Editing an antibody Fv against 6-carboxy-5,6,7,8-tetrahydropterin synthase

Target, from Candidatus Marinimicrobia: MLEISKEFTFDMAHRLALHSGKCKNLHGHSYRLQVFLSSEKNSQGMIADFAEIKNMVKKEILSLLDHSTAIWSKDEMLMKAIPECFKRTVLPFETTAENLAEWIFVTLEKNEPRISKVILWETPASQAIYTR

Starting Fv: VH: QVQLQQSGPELVRPGVSVKISCKGSGYDFTSYKMHWVKQSHAESLEWIGVINTNNGRANYNQKFKDKATMTVDISSSTAYLELARLTSEDSAIYYCARFDQTLTAFDYWGQGTLVTVSS VL: DIVMTQTPKFLLVSAGDKVTITCKASQSVQRYFTWYQQKPGQSPKLLIYYVSNRAAGVPDRFTGSGYGTDFTFTISTVQAEDLAVYFCQQVYSRPYTFGGGTKVEIK

The predicted pose of the binder on its target:
Amino acid sequence: MLEISKEFTFDMAHRLALHSGKCKNLHGHSYRLQVFLSSEKNSQGMIADFAEIKNMVKKEILSLLDHSTAIWSKDEMLMKAIPECFKRTVLPFETTAENLAEWIFVTLEKNEPRISKVILWETPASQAIYTR
Amino acid sequence: QVQLQQSGPELVRPGVSVKISCKGSGYDFTSYKMHWVKQSHAESLEWIGVINTNNGRANYNQKFKDKATMTVDISSSTAYLELARLTSEDSAIYYCARFDQTLTAFDYWGQGTLVTVSS
Amino acid sequence: DIVMTQTPKFLLVSAGDKVTITCKASQSVQRYFTWYQQKPGQSPKLLIYYVSNRAAGVPDRFTGSGYGTDFTFTISTVQAEDLAVYFCQQVYSRPYTFGGGTKVEIK
């Protein structure tokens, strides 16, 4: 089995509504996202074309998250505070790096069964890693 | 208003193929993947597979990989399910369903297409 | 495949009763878990997504809870229009499997 990866960045604002510290305030990160695929090589000696991976992640993930405010659907305060004229991404979970990494993996896997790992950095030193 | 409109009922003999359509309207068709679900009786729902409406790439439940073929026509905002070599076990209602990744759920379903295979 | 075991298969209740339906997954699905309602002659309708979030227009008498492998759906005060088959589904891991359904009838 071989493994390949592609990295992406996106900027997103959020808060953790149930957090007892500074993350309860609305704030933003420049996230780094790395997506891994694992399989046997095809007849052309590749697992996948990197452009294909780029297009998939851009369409399915970055189109929703980049330059957006992510809002937990049960965070009534933030739902009221951010008007719909701004880009908003309403998600059914607190937008922790762990929940986002899992969600990204589950979302991509629906049409990309070769996905093997997602790494999401919310800061240069802090990351969540999701594997199955 | 989001609507998934499926083609009408099919009555066919064993051994032939049938092709079901599902036209999406009221939303950006290529922003949501299309899924297909089989309902054999009131209490039996089975996931058939998913098709990427941007590029036509399909992934199947292993159970249906030799039975079903999913395609899309982006210009008409229509997804298709073709069922091959029909037997009585293929008699069912077939639904298309849109998956909303921010809800993590199937938020809109077609009205269903009844396929009846009679000997 | 993740097996979704839904109980009970059938409920006959009076209007105003509380309905409780359970669904057990053969392995953890985290919170990637949904409930659907299918009224007679209709397609399934999304009721509750991500365990406990009501879809738009769904009355608050419908609630869901759970995590991992054990999930519960409740109708606090059942009404005549709630006559339907209710299905659970996991959307965590392919193939996305459904429970066997619970038929709810009102006297």

The site spans a helical surface bearing Lys59, Glu60, Leu64 and the stretch from Glu102 to Asn111, with Pro92, Phe93 and Arg132 on neighbouring loops. Antibody residues are marked HC (heavy chain) or LC (light chain), numbered sequentially along each; unmarked residues are the target's. All structures and binding effects here are computed predictions, not measurements. Each round edits the incumbent, the best design so far, and is compared with it.

1. What does LC Y96F do in CDR-L3? Result: Predicted affinity decreases. Both rings rest against Lys110, and the deleted hydroxyl has no evident target partner, so local contacts do not explain the drop. Elsewhere, LC Ser93 loses its hydrogen bond to Arg132.

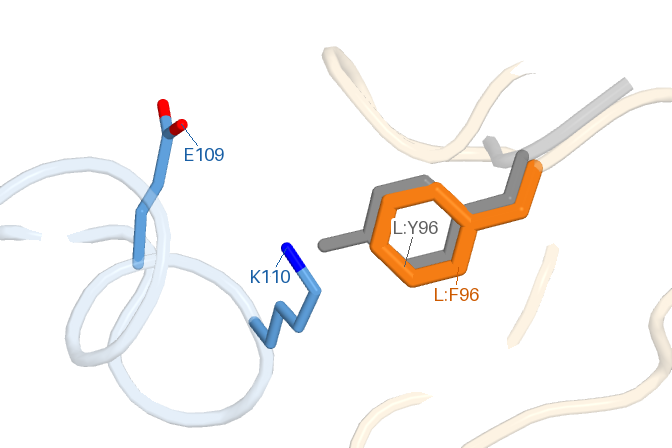
LC Y96F near Glu109 and Lys110, with the old side chain gray, the new one orange and target residues blue. In every panel, a dashed line is a polar contact in that particular model; the text goes by what most predictions agree on, which may be fewer bonds.

2. How do HC N59G and HC F99L fare together? Result: The variant scores far below the incumbent. Glycine gives up the packing and hydrogen bond that HC Asn59 makes with Asn111, and nearby HC Arg57 loses its links to Asn111 and Glu112. HC Leu99 still meets Lys110. A loosened CDR-H2 is a plausible cause, though either edit could contribute.

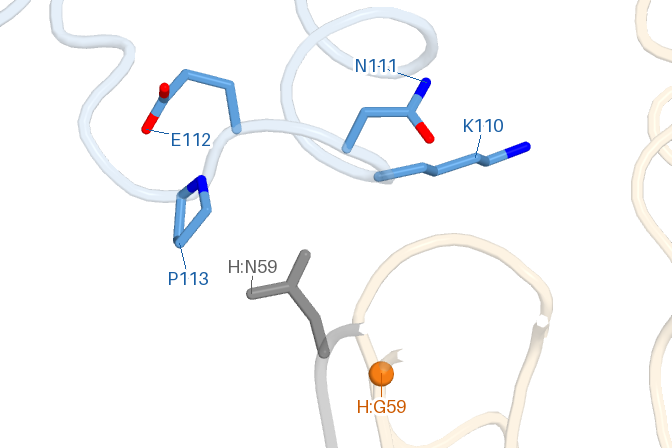
HC N59G beside Lys110, Asn111, Glu112 and Pro113.

3. What about HC K33Y in CDR-H1? Result: It is a better predicted binder and becomes the incumbent. The lysine forms a salt bridge with Glu60 and touches Asn111. Tyrosine hydrogen-bonds to Glu60 instead, while lying against Lys59, Glu60 and Asn111. Broader packing with a polar tip apparently outweighs the lost charge pair.

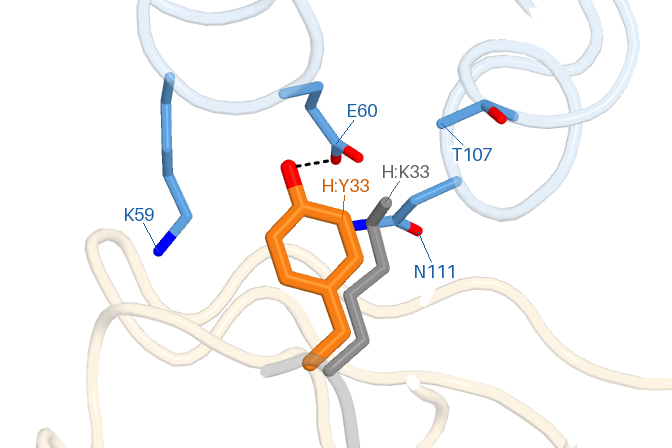
HC K33Y among Lys59, Glu60, Thr107 and Asn111.

4. Does HC R57K matter in CDR-H2? Result: Predicted affinity is essentially unchanged, so the arginine stays. Lysine keeps the Glu112 salt bridge and also reaches Glu52, but drops a hydrogen bond to the Asn111 backbone. Either positive side chain seems to serve, despite the like charge of Arg114 nearby.

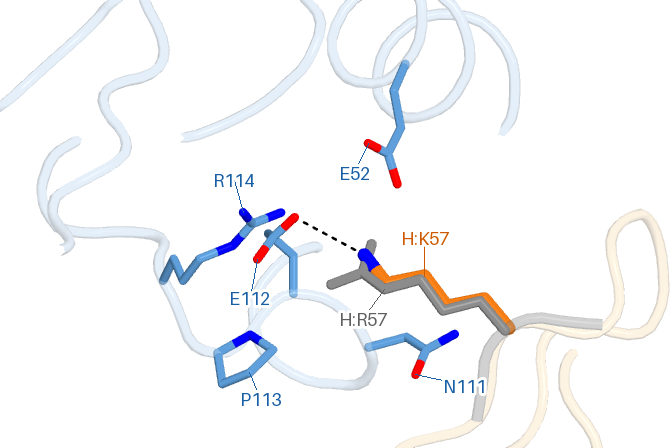
HC R57K with Glu52, Asn111, Glu112 and Arg114.

5. What follows from LC Q30R in CDR-L1? Result: It scores level with the incumbent and is not kept. Glutamine only grazes Glu102, whereas arginine presses against it and forms a salt bridge. Perhaps water competes too well for these charges for the pairing to pay.

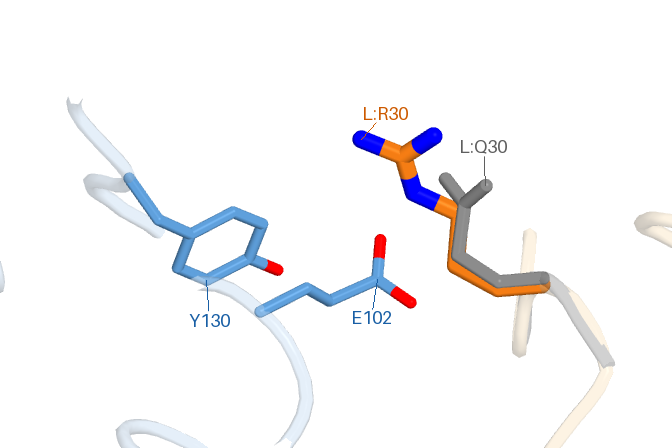
LC Q30R near Glu102 and Tyr130.

6. How does the combination of HC S31R, HC A58L and LC Y32Q perform? Result: It is a much poorer predicted binder. LC Tyr32 lies across Glu102, Trp103 and Val106 and hydrogen-bonds to the Trp103 backbone; glutamine retains only Val106. HC Arg31 gains a hydrogen bond to Ser63, and HC Leu58, like the alanine, just brushes Asn111. The missing ring is the likeliest cause, but is not tested alone.

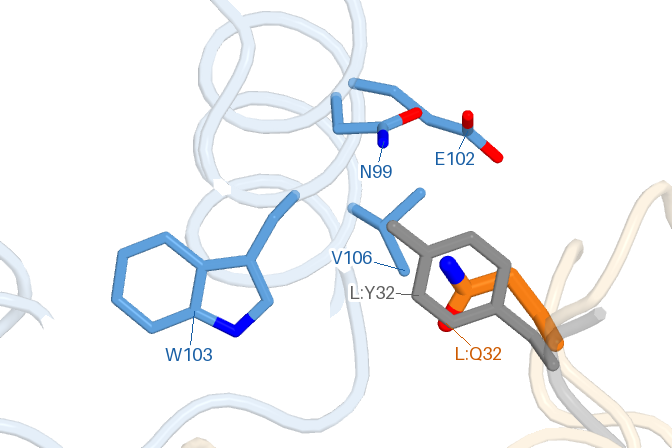
LC Y32Q facing Glu102, Trp103 and Val106.

7. What happens with LC Y32F and LC Y50L? Result: The pair is far inferior by the score. No reliable binding pose emerges, so new contacts cannot be read. The edits remove the hydroxyl from the tyrosine bonded to Trp103 and the ring covering Pro92 and Phe93 from CDR-L2; either or both may matter.

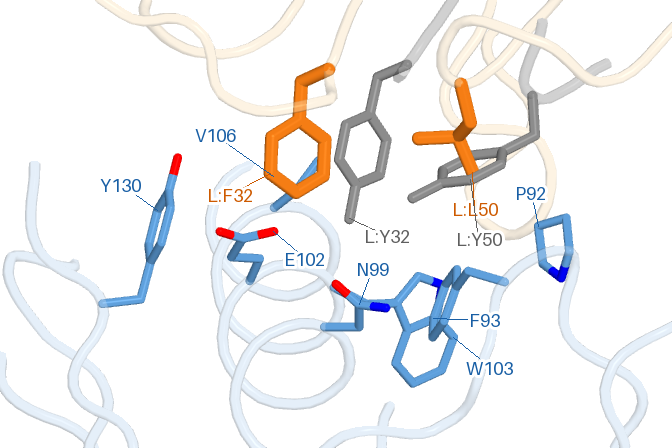
LC Y32F and LC Y50L with Pro92, Phe93, Trp103 and Val106.

8. Where do HC T30N and HC S31V lead? Result: They are expected neither to help nor to hurt, and the incumbent stands. The backbone hydrogen bond from HC Thr30 to Lys59 disappears, and both new residues merely skim that lysine. This edge of CDR-H1 appears to contribute little.

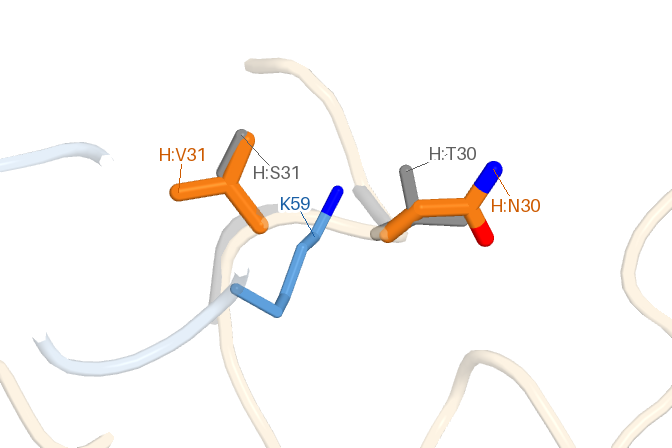
HC T30N and HC S31V beside Lys59.

9. What is the effect of LC R94S in CDR-L3? Result: The score hardly moves, and the edit is set aside. Arginine leans on Lys110, while serine scarcely reaches Glu109. HC Asn59 trades its hydrogen bonds with Asn111 for one to the Lys110 backbone, a shift that may compensate.

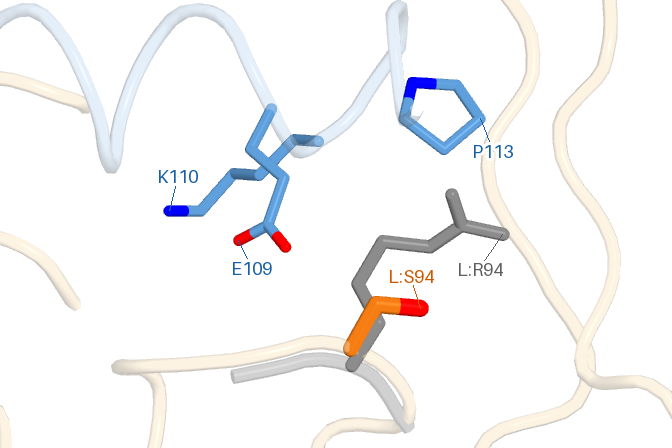
LC R94S near Glu109, Lys110 and Pro113.

10. What do HC N54W and HC Q101K do together? Result: Predicted affinity increases, and both enter the incumbent. HC Asn54 touches only Lys59; tryptophan adds Asn55, Met56 and a hydrogen bond to Glu60. In CDR-H3, lysine turns the glutamine's hydrogen bond with Glu60 into a salt bridge and extends its packing to Leu64 and Trp103. A greasy stem with a positive tip plausibly suits that spot, though the credit cannot be divided.

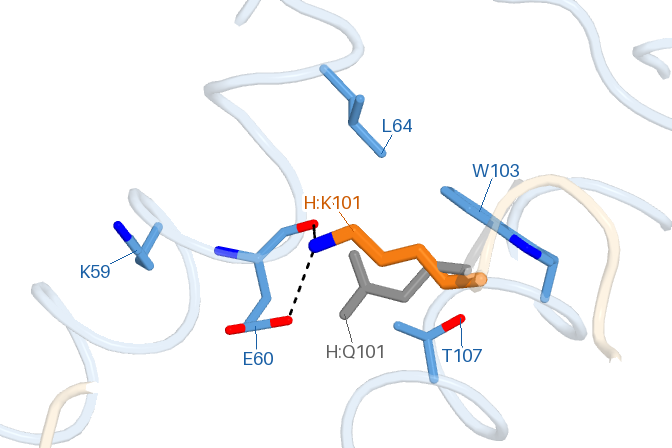
HC Q101K among Glu60, Leu64, Trp103 and Thr107.

11. How does HC F99V fare in CDR-H3? Result: It is expected to hurt binding. Valine still contacts Lys110, but HC Asn52 loses its hydrogen bond to Asn111. Phenylalanine may fill the space beside the lysine's hydrocarbon stem better than a short, branched side chain does.

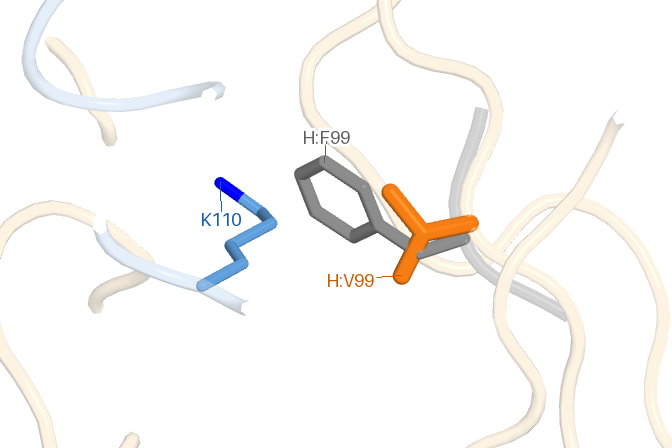
HC F99V next to Lys110.

12. What comes of HC N59S, HC T102F and LC R94K? Result: Predicted affinity decreases sharply. Serine loses the asparagine's hold on Pro113 and the Asn111 backbone. HC Phe102 keeps the threonine's contacts with Leu64 and Leu91 and adds Thr89 and Trp103, while the LC side chain moves from Pro113 to Glu109. As in round 2, replacing HC Asn59 accompanies a large fall, but crowding by the new ring is also possible.

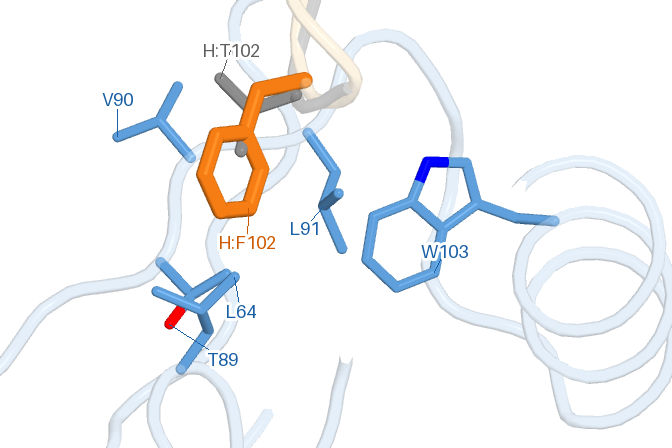
HC T102F among Leu64, Thr89, Leu91 and Trp103.

13. What about HC F99Y with LC Y50R and LC S52H? Result: This variant scores far below the incumbent, and its placement on the target is too uncertain to show contacts. The original residues engage Lys110, the Pro92 and Phe93 patch, and Lys74, respectively. Round 7 also replaces LC Tyr50 and loses the pose, suggesting, without proving, that this nonpolar patch needs the ring.

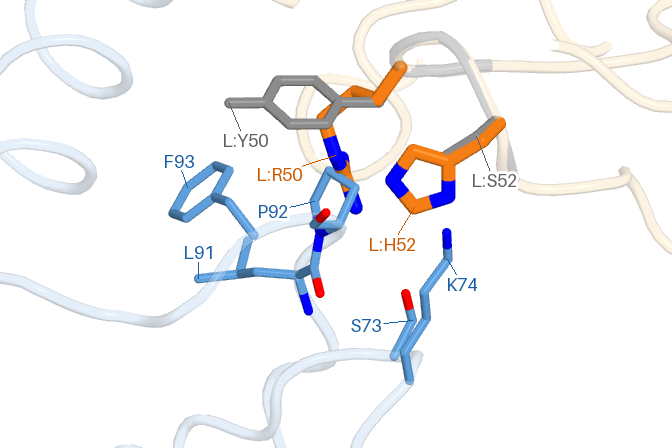
LC Y50R and LC S52H, laid onto the earlier design's pose, near Lys74, Pro92 and Phe93.

14. How do HC W54G, LC S93Y and LC Y96W perform? Result: The variant is superior by the score and becomes the incumbent. Glycine surrenders all the tryptophan's contacts, so these appear dispensable in this setting. LC Tyr93 lies against Arg132, which serine hardly reaches, and LC Trp96 takes over the contact with Lys110. Aromatic faces suit long cationic side chains, which may explain the gain, although no edit is isolated.

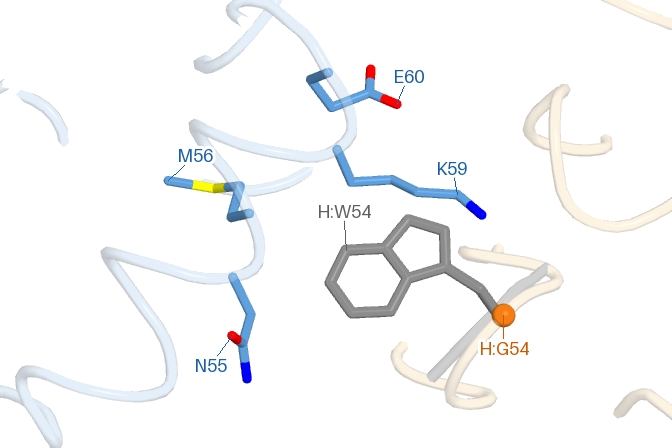
HC W54G near Asn55, Met56, Lys59 and Glu60.

15. Do HC S31D and HC R57K make a difference? Result: Predicted binding stays about the same, and neither is kept. Aspartate, like serine, is barely within reach of Lys59 and forms no salt bridge. HC Lys57 preserves the arginine's links to Asn111 and Glu112, consistent with round 4.

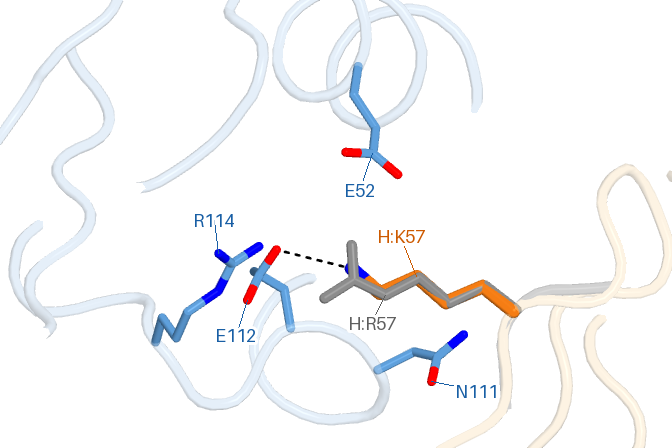
HC R57K with Glu52, Asn111, Glu112 and Arg114.

The best design is the one from round 14. It differs from the start by HC K33Y, N54G and Q101K and LC S93Y and Y96W, and is a far better predicted binder, with a confidently modelled interface.

Final Fv: VH: QVQLQQSGPELVRPGVSVKISCKGSGYDFTSYYMHWVKQSHAESLEWIGVINTGNGRANYNQKFKDKATMTVDISSSTAYLELARLTSEDSAIYYCARFDKTLTAFDYWGQGTLVTVSS VL: DIVMTQTPKFLLVSAGDKVTITCKASQSVQRYFTWYQQKPGQSPKLLIYYVSNRAAGVPDRFTGSGYGTDFTFTISTVQAEDLAVYFCQQVYYRPWTFGGGTKVEIK

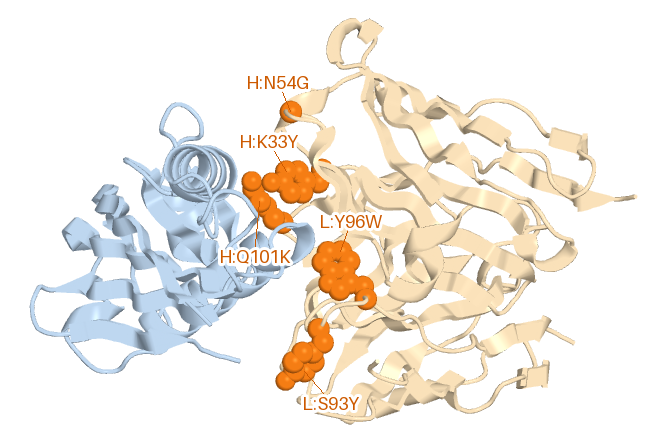
The final complex, with the target pale blue, the binder pale orange and side chains that differ from the start as orange spheres.

What does this target want from a binder? The predictions favor aromatic rings over its helices and adjoining loops. Single edits support tyrosine at HC 33, spanning Glu60 and Asn111, and, around Lys110, phenylalanine over valine at HC 99 and tyrosine over phenylalanine at LC 96. Combined edits suggest tryptophan at LC 96 and tyrosines at LC 32 against Trp103 and Val106, LC 50 against Pro92 and Phe93, and LC 93 against Arg132.

Among polar contacts, the predictions favor lysine at HC 101 beside Glu60 and asparagine at HC 59 beside Asn111, both on evidence from combined edits, and either arginine or lysine at HC 57 for Glu112. They argue against shrinking HC 59 or HC 99 or replacing the tyrosines at LC 32 and LC 50, and show little return from adding charge at LC 30 or HC 31.